The target is bacterial methylglyoxal synthase: MDKKKRIALIAHDRRKRDLLEWVSFNLGTLSKHELYATGTTGALLQEKLGLKVHRLKSGPLGGDQQIGAMIAEGKIDVLIFFWDPLEPQAHDVDVKALIRIATVYNIPVAITRSTADFLISSPLMNDVYEKIQIDYEEELERRIRKVVEGEEEET

The starting minibinder: SKRLKRLIEEMEKLLEKYKKEGMSDDDTVFAALYLRYALRRAKKEGDEEAIEETKELIREFMEILFS

Folding the sequences together gives this model.
Amino acid sequence: MDKKKRIALIAHDRRKRDLLEWVSFNLGTLSKHELYATGTTGALLQEKLGLKVHRLKSGPLGGDQQIGAMIAEGKIDVLIFFWDPLEPQAHDVDVKALIRIATVYNIPVAITRSTADFLISSPLMNDVYEKIQIDYEEELERRIRKVVEGEEEET
Amino acid sequence: SKRLKRLIEEMEKLLEKYKKEGMSDDDTVFAALYLRYALRRAKKEGDEEAIEETKELIREFMEILFS
Repeated sequence: MDKKKRIALIAHDRRKRDLLEWVSFNLGTLSKHELYATGTTGALLQEKLGLKVHRLKSGPLGGDQQIGAMIAEGKIDVLIFFWDPLEPQAHDVDVKALIRIATVYNIPVAITRSTADFLISSPLMNDVYEKIQIDYEEELERRIRKVVEGEEEET
Repeated sequence: SKRLKRLIEEMEKLLEKYKKEGMSDDDTVFAALYLRYALRRAKKEGDEEAIEETKELIREFMEILFS
């Protein structure tokens, strides 16, 4: 990933103030990067801090899905996701989905303010970083053959 | 290419299966890696139609995953 990071900023409703405070405290570093946010989070950050933020759809309108797709396309380098542990059923799917996608594509992710503090303070935030891509080429090709050509299982 | 077209077509079928039957954790990892592979190949070949088709499949995958 380049020196200028593409950072996705997401917070559930009760975590939006916490995210705003964190972004405000780290404005010096964050202003050097490209910021993406779900619609209501992006509006809050722009209104309160004057930040240039690429606004996606709101969470209810599929903003989380947009961020997941952008991660899959290699368009997001870092995920900051302050989720609400006190709001279970309505958000379990989006939390699980985003963390899994971020993990599979091996991007830095922070789901707590403490982790976000450690991450943003890293010298790597302002440097080129060659993340390790997990290469499953052989395993992927074998499984693709199972799907495309039919297959015989081997032990 | 013909193989790239086949990759995209087979992913379309796989996503339809996942819509009907659900998507296990293992299926999720496979689909993510498959789509990454297909997109990288489409870009390497410079096939703009395949690139857009693969991006559309990524969006369908996300719809299933977030459902």

All structures and outcomes here are computed, and none has been measured experimentally.

Q: Binder Glu10 (helix 1) grazes target Val147 and Val148, and binder Phe61 (helix 3) rests on target Ile101. A mutant carries p.Glu10Asp and p.Phe61Leu: keep or toss, binding-wise?

A: Toss; predicted binding worsens. Asp10 only brushes target Val148, and Leu61 has no stable contact. The smaller side chains probably fall short of these nonpolar surfaces.

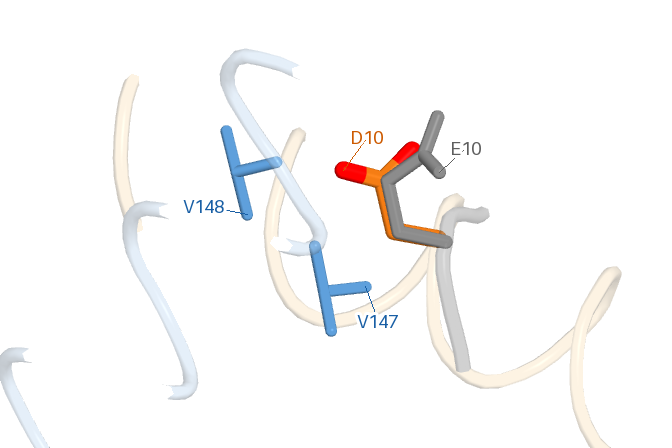
Replacement p.Glu10Asp beside target Val147 and Val148, with the old side chain gray, the new one orange and target residues blue. In every panel, a dashed line is a polar contact in that particular model; the description keeps to bonds found in a majority of the models.

Q: In binder helix 2, Leu33 lies against target Val104 and Leu140, and Tyr37 against target Leu140 and Ile144. How would binding shift with p.Leu33Gln and p.Tyr37Met?

A: It is predicted to strengthen, making this the best design so far. Both residues still touch target Leu140, Met37 also reaches target Asp135 and Glu137, and helix 1 gains contacts with target Glu141 and Ile144. Flexible side chains may suit this partly polar patch, though neither replacement is tested alone.

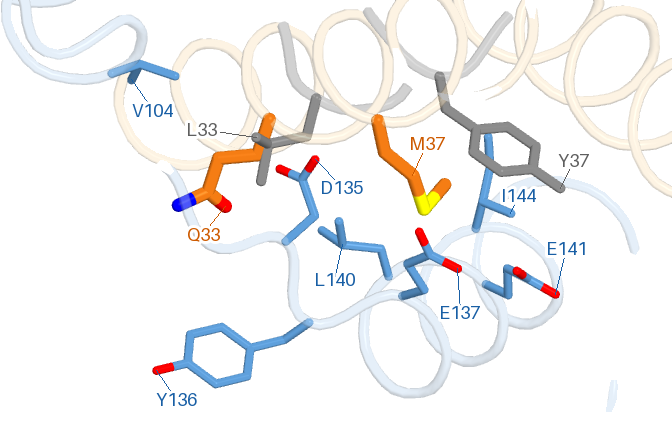
Replacements p.Leu33Gln and p.Tyr37Met with target Val104, Asp135, Glu137, Leu140 and Ile144.

Q: In binder helix 2, Thr28 and Val29 skim target Arg100, and Val29 also skims target Val104. Will p.Thr28Trp and p.Val29Trp let the binder engage more strongly?

A: No, much less strongly in the model. The tryptophans meet target Arg100, Val104 and Tyr136, but binder Arg36 loses its hydrogen bond to target Val104 and its salt bridge to Asp135. Their bulk may displace the helix.

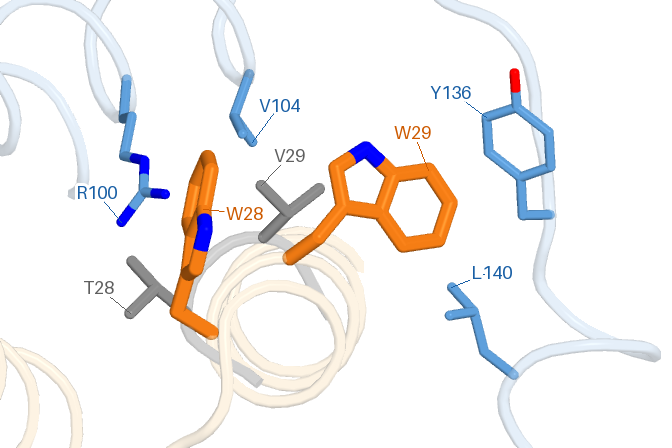
Replacements p.Thr28Trp and p.Val29Trp with target Arg100, Val104 and Tyr136.

Q: Binder Glu10 now sits on target Ile144 near Glu149, while Met62 (helix 3) covers target Gly68, Ala69 and Ile101. Say what p.Glu10Ser and p.Met62Ile do to the interaction.

A: They are expected to loosen it. Both keep their packing partners and Ile62 adds target Gln65, but binder Ile58 leaves target Ala69. Branched isoleucine may fit this shallow surface less well than methionine.

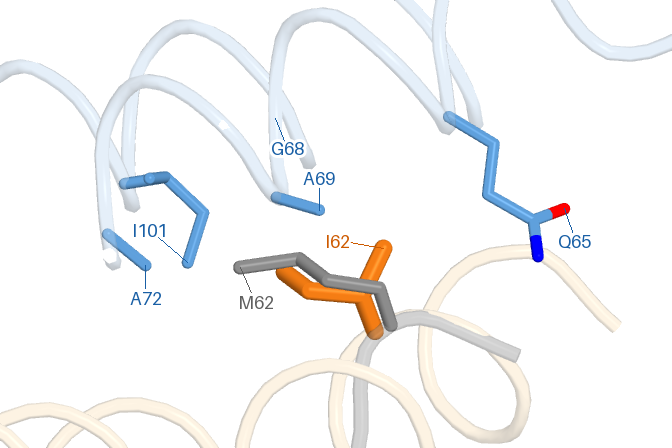
Replacement p.Met62Ile with target Gln65, Gly68, Ala69 and Ile101.

Q: Binder Lys13 (helix 1) leans on target Val148, and Leu35 (helix 2) grazes target Tyr105. I'm curious: do p.Lys13Arg and p.Leu35Tyr leave the target bound more firmly than the best design so far does?

A: No, far less firmly, by prediction. Arg13 finds no lasting partner, Tyr35 remains marginal, and binder Arg3 loses its salt bridge to target Glu141. The larger residues may shift helix 1.

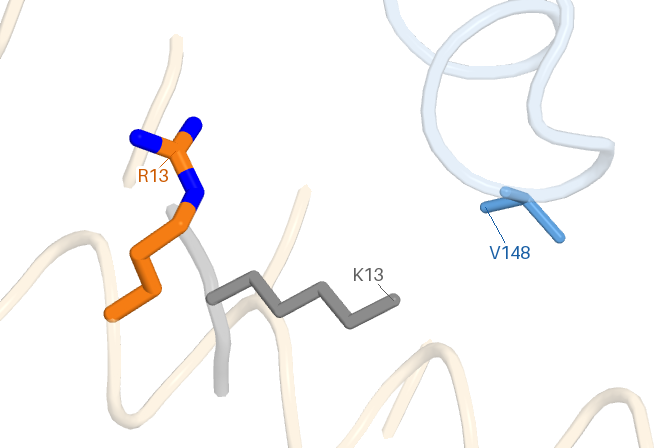
Replacement p.Lys13Arg near target Val148.

Q: Binder Arg3 (helix 1) pairs with target Glu141, and Phe30 (helix 2) nestles against target Leu140, Arg143 and Ile144. Keep or toss p.Arg3Leu with p.Phe30Tyr?

A: Toss; computed binding worsens sharply. Leu3 trades the salt bridge for contact with target Val148, and Tyr30 loses target Ile144. Both the missing charge and a hydroxyl in a greasy site could contribute.

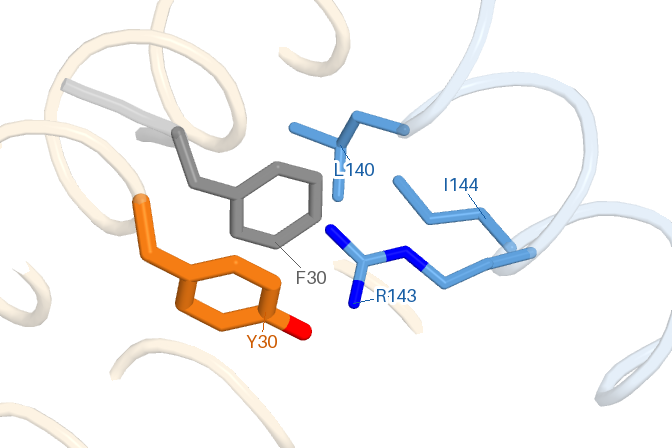
Replacement p.Phe30Tyr with target Leu140, Arg143 and Ile144.

Q: Binder Met37 spans target Asp135, Glu137 and Leu140, and Lys55 (helix 3) touches target Glu73 near Lys75. How would binding shift with p.Met37Tyr and p.Lys55Arg?

A: It would likely weaken. Arg55 keeps the same neighbors, but Tyr37 touches only target Ile144, and helix 1 loses contacts gained earlier. This suggests that methionine is the better fit at 37.

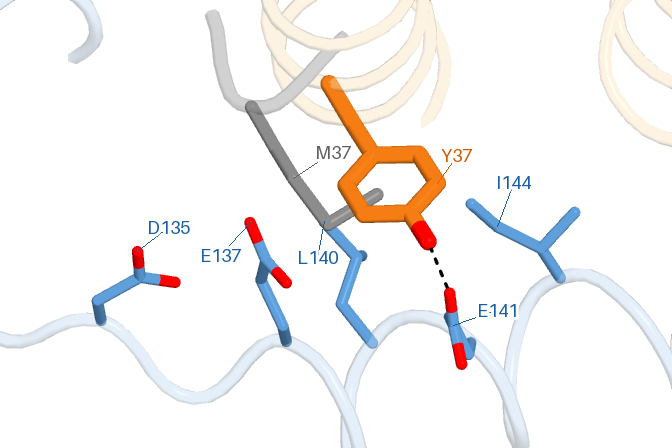
Replacement p.Met37Tyr with target Asp135, Glu137, Leu140 and Ile144.

Q: Binder Tyr34 (helix 2) covers target Leu140 and Ile144, and Leu65 (helix 3) covers target Ala97 and Ile101. Will p.Tyr34Val and p.Leu65Ala let the binder engage more strongly?

A: No, predicted binding is about the same, and the best design so far stands. Val34 retains target Leu140, while Ala65 just brushes target Ala97. Binder Phe66 picks up target Ile101, perhaps compensating.

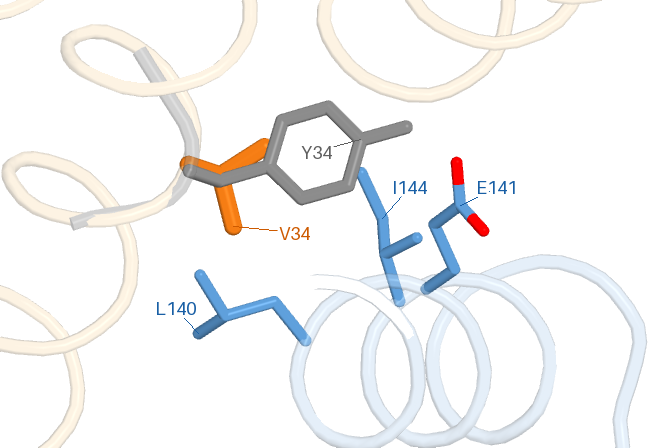
Replacement p.Tyr34Val with target Leu140 and Ile144.

Q: Binder Arg6 (helix 1) forms a salt bridge with target Glu149, and Lys55 touches target Glu73. Say what p.Arg6Gln and p.Lys55Pro do to the interaction.

A: They loosen it greatly in the prediction. Gln6 merely skims target Arg145. Pro55 still touches target Glu73, but binder Arg59 loses its salt bridge there, possibly because proline distorts helix 3.

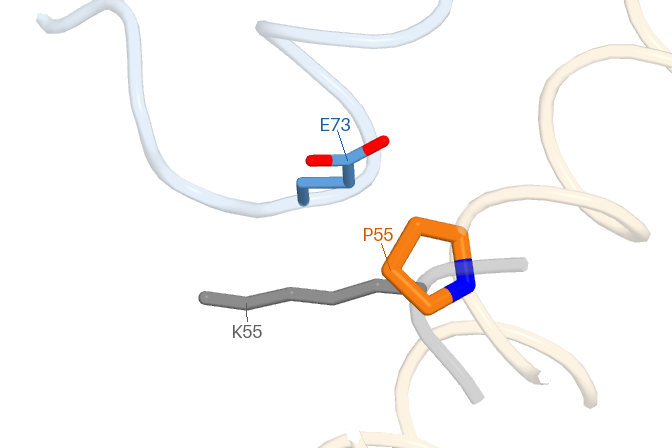
Replacement p.Lys55Pro beside target Glu73.

Q: In binder helix 2, Arg40 bonds to target Asp135 and the Gln133 backbone, and Arg41 pairs with target Glu137 and Glu141. I'm curious: do p.Arg40Phe and p.Arg41Tyr give a firmer hold?

A: No, the modelled hold is much weaker. Neither ring settles on the target. Uncharged aromatics cannot replace the salt bridges to this acidic stretch, which likely explains the drop.

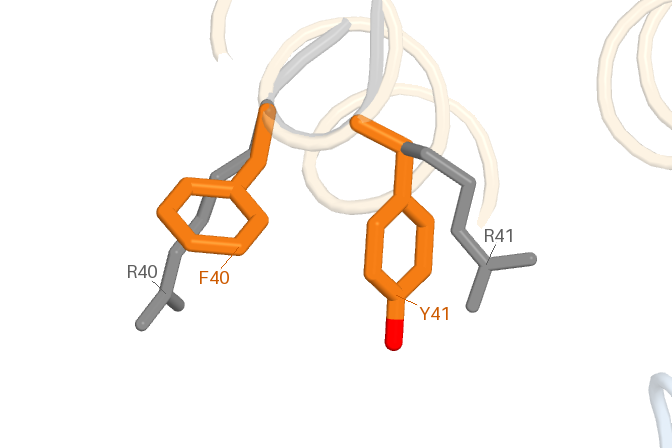
Replacements p.Arg40Phe and p.Arg41Tyr, with the old binder overlaid on the new pose and no target residue near enough to draw.

Q: Binder Glu10 sits on target Ile144 near the like-charged Glu149, and Lys43 (helix 2) grazes target Glu73. Keep or toss p.Glu10Lys with p.Lys43Arg?

A: Keep; predicted binding improves, and this mutant becomes the best design so far. Lys10 lies across target Ile144 and Val148, Arg43 hydrogen-bonds to the target Glu73 backbone, and binder Asp27 gains a salt bridge to target Arg143. Added contacts and relieved repulsion may both help.

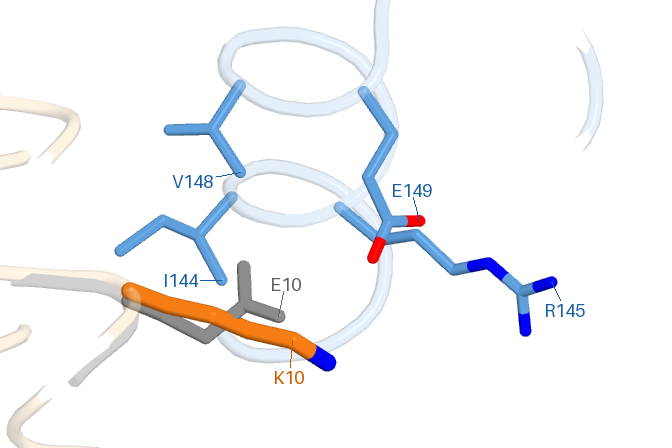
Replacement p.Glu10Lys with target Ile144, Val148 and Glu149.

Q: Binder Lys10 touches target Ile144 and Val148, and Leu39 (helix 2) touches target Glu73. How would binding shift with p.Lys10Glu and p.Leu39Tyr?

A: It would probably weaken. Glu10 loses target Val148. Tyr39 stays on target Glu73, but binder Arg43 loses its hydrogen bond there, perhaps crowded out by the ring.

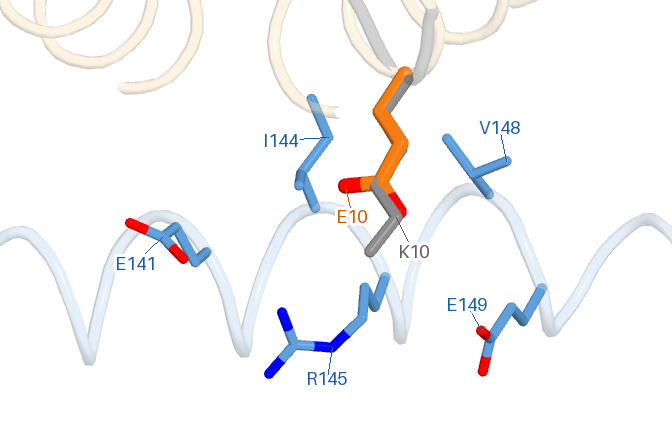
Replacement p.Lys10Glu with target Ile144, Val148 and Glu149.

Q: Binder Lys17 (helix 1) rests on target Val147, and Leu39 on target Glu73. Will p.Lys17Met and p.Leu39Phe let the binder engage more strongly?

A: No, far less strongly, as computed. Phe39 keeps its partner, but Met17 has none, and binder Leu7, Lys10 and Lys13 each lose a contact. Helix 1 seems to shift, though the contacts do not reveal which replacement is responsible.

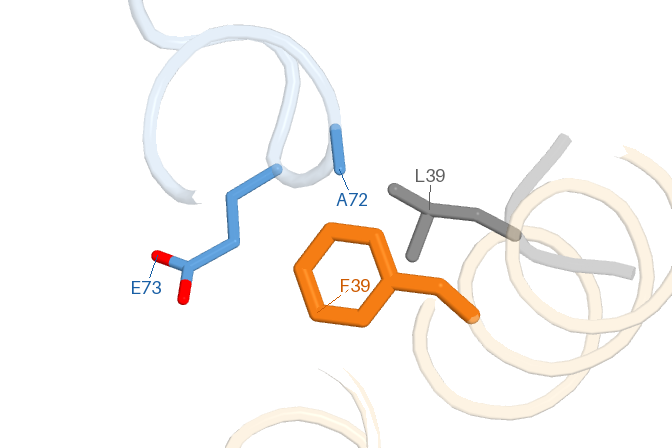
Replacement p.Leu39Phe with target Ala72 and Glu73.

Q: Binder Phe30 contacts target Leu140, Arg143 and Ile144, and Gln33 contacts target Leu140. Say what p.Phe30Leu and p.Gln33Leu do to the interaction.

A: They are predicted to loosen it considerably. Leu33 regains target Val104, but Leu30 loses target Leu140, and binder Asp26 and Asp27 both lose their salt bridges to target Arg143. The phenyl ring may help seat this end of helix 2.

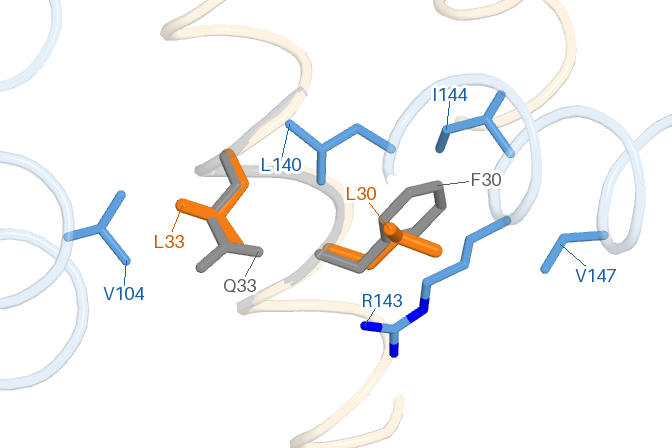
Replacements p.Phe30Leu and p.Gln33Leu with target Val104, Leu140, Arg143 and Ile144.

Q: Binder Lys10 and Lys13 both touch target Val148, and Lys10 also touches target Ile144. I'm curious: do p.Lys10Glu and p.Lys13Gln leave the target bound more firmly?

A: No, about as firmly in the model, so the lysines stay. Gln13 keeps target Val148, and Glu10 keeps target Ile144 while again neighboring Glu149. Positive charge at 10 thus seems dispensable, hinting that positions 43 and 39 mattered in the earlier swaps between glutamate and lysine.

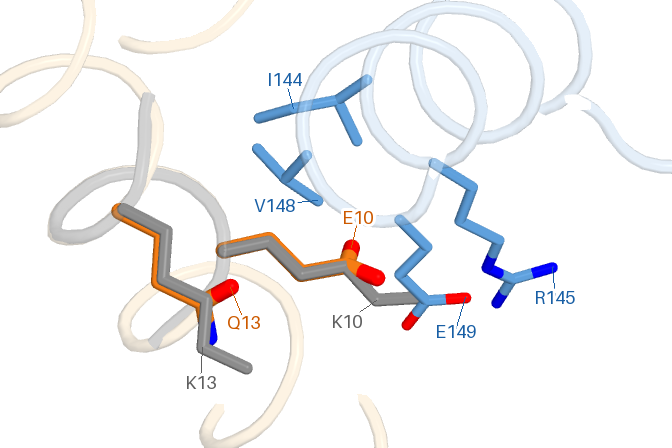
Replacements p.Lys10Glu and p.Lys13Gln with target Ile144, Val148 and Glu149.

Q: Binder Asp26 (helix 2) pairs with target Arg143, while Arg40 pairs with target Asp135 and touches Gln133. Keep or toss p.Asp26Glu with p.Arg40Lys?

A: Toss; expected binding worsens. Glu26 hardly reaches target Arg143, and Lys40 holds no steady contact. Both charges are preserved, so these salt bridges apparently depend on length and shape too.

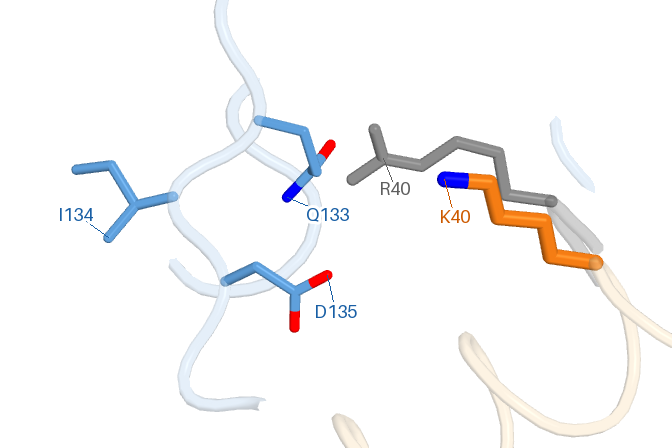
Replacement p.Arg40Lys with target Gln133, Ile134 and Asp135.

Q: Binder Val29 skims target Val104, and Met62 covers target Gly68, Ala69 and Ile101. How would binding shift with p.Val29Lys and p.Met62Trp?

A: It would likely weaken greatly. The complex cannot be modelled reliably, so any explanation is tentative. Tryptophan may be too bulky here, and lysine may be repelled by target Arg100.

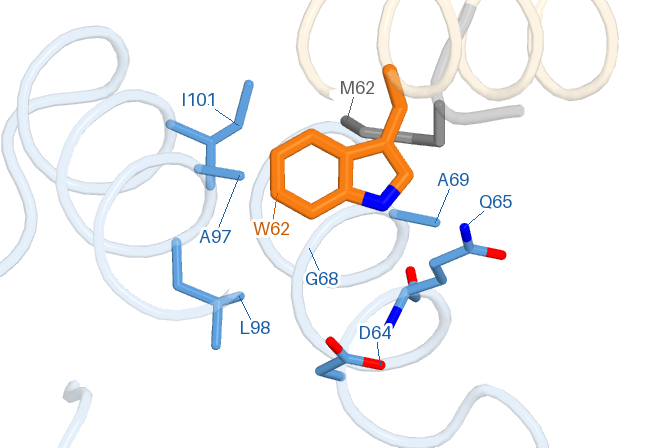
Replacement p.Met62Trp with target Gly68, Ala69 and Ile101.

The best design overall carries p.Glu10Lys, p.Leu33Gln, p.Tyr37Met and p.Lys43Arg, and is predicted to bind far better than the start, with a confidently modelled interface: SKRLKRLIEKMEKLLEKYKKEGMSDDDTVFAAQYLRMALRRARKEGDEEAIEETKELIREFMEILFS

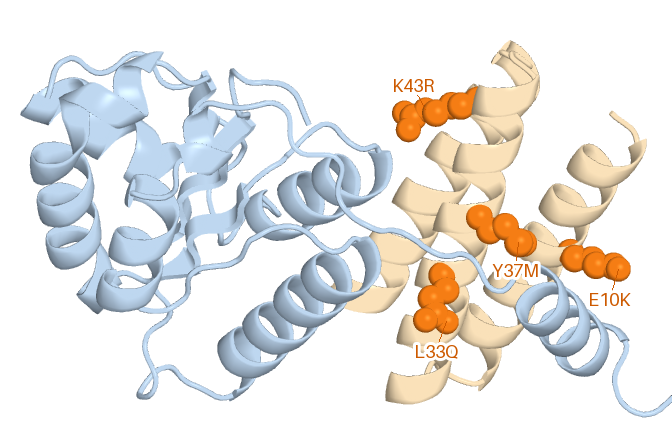
The final complex, with the target pale blue, the binder pale orange and side chains that differ from the start as orange spheres.

The predictions favor a binder that combines nonpolar packing with well-placed charges, although paired replacements leave each position's share uncertain. Along the target's Leu140, Ile144, Val147 and Val148, they favor phenylalanine at binder position 30, flexible Gln33 and Met37, and long side chains at 10, 13 and 17. Around target Gly68, Ala69, Ala97 and Ile101, the favored binder offers hydrophobic Ile58, Phe61, Met62 and Phe66.

For the polar contacts, the predictions favor binder arginines at 36, 40 and 41 facing target Asp135, Glu137 and Glu141, arginines at 43 and 59 facing target Glu73, and aspartates at 25 to 27 facing target Arg100 and Arg143. Binder positions 34 and 65 appear to tolerate smaller residues. The changes to avoid appear to be added bulk at 28, 29, 39 or 62, proline within helix 3, and swaps that disturb the salt bridges, even when the charge is kept.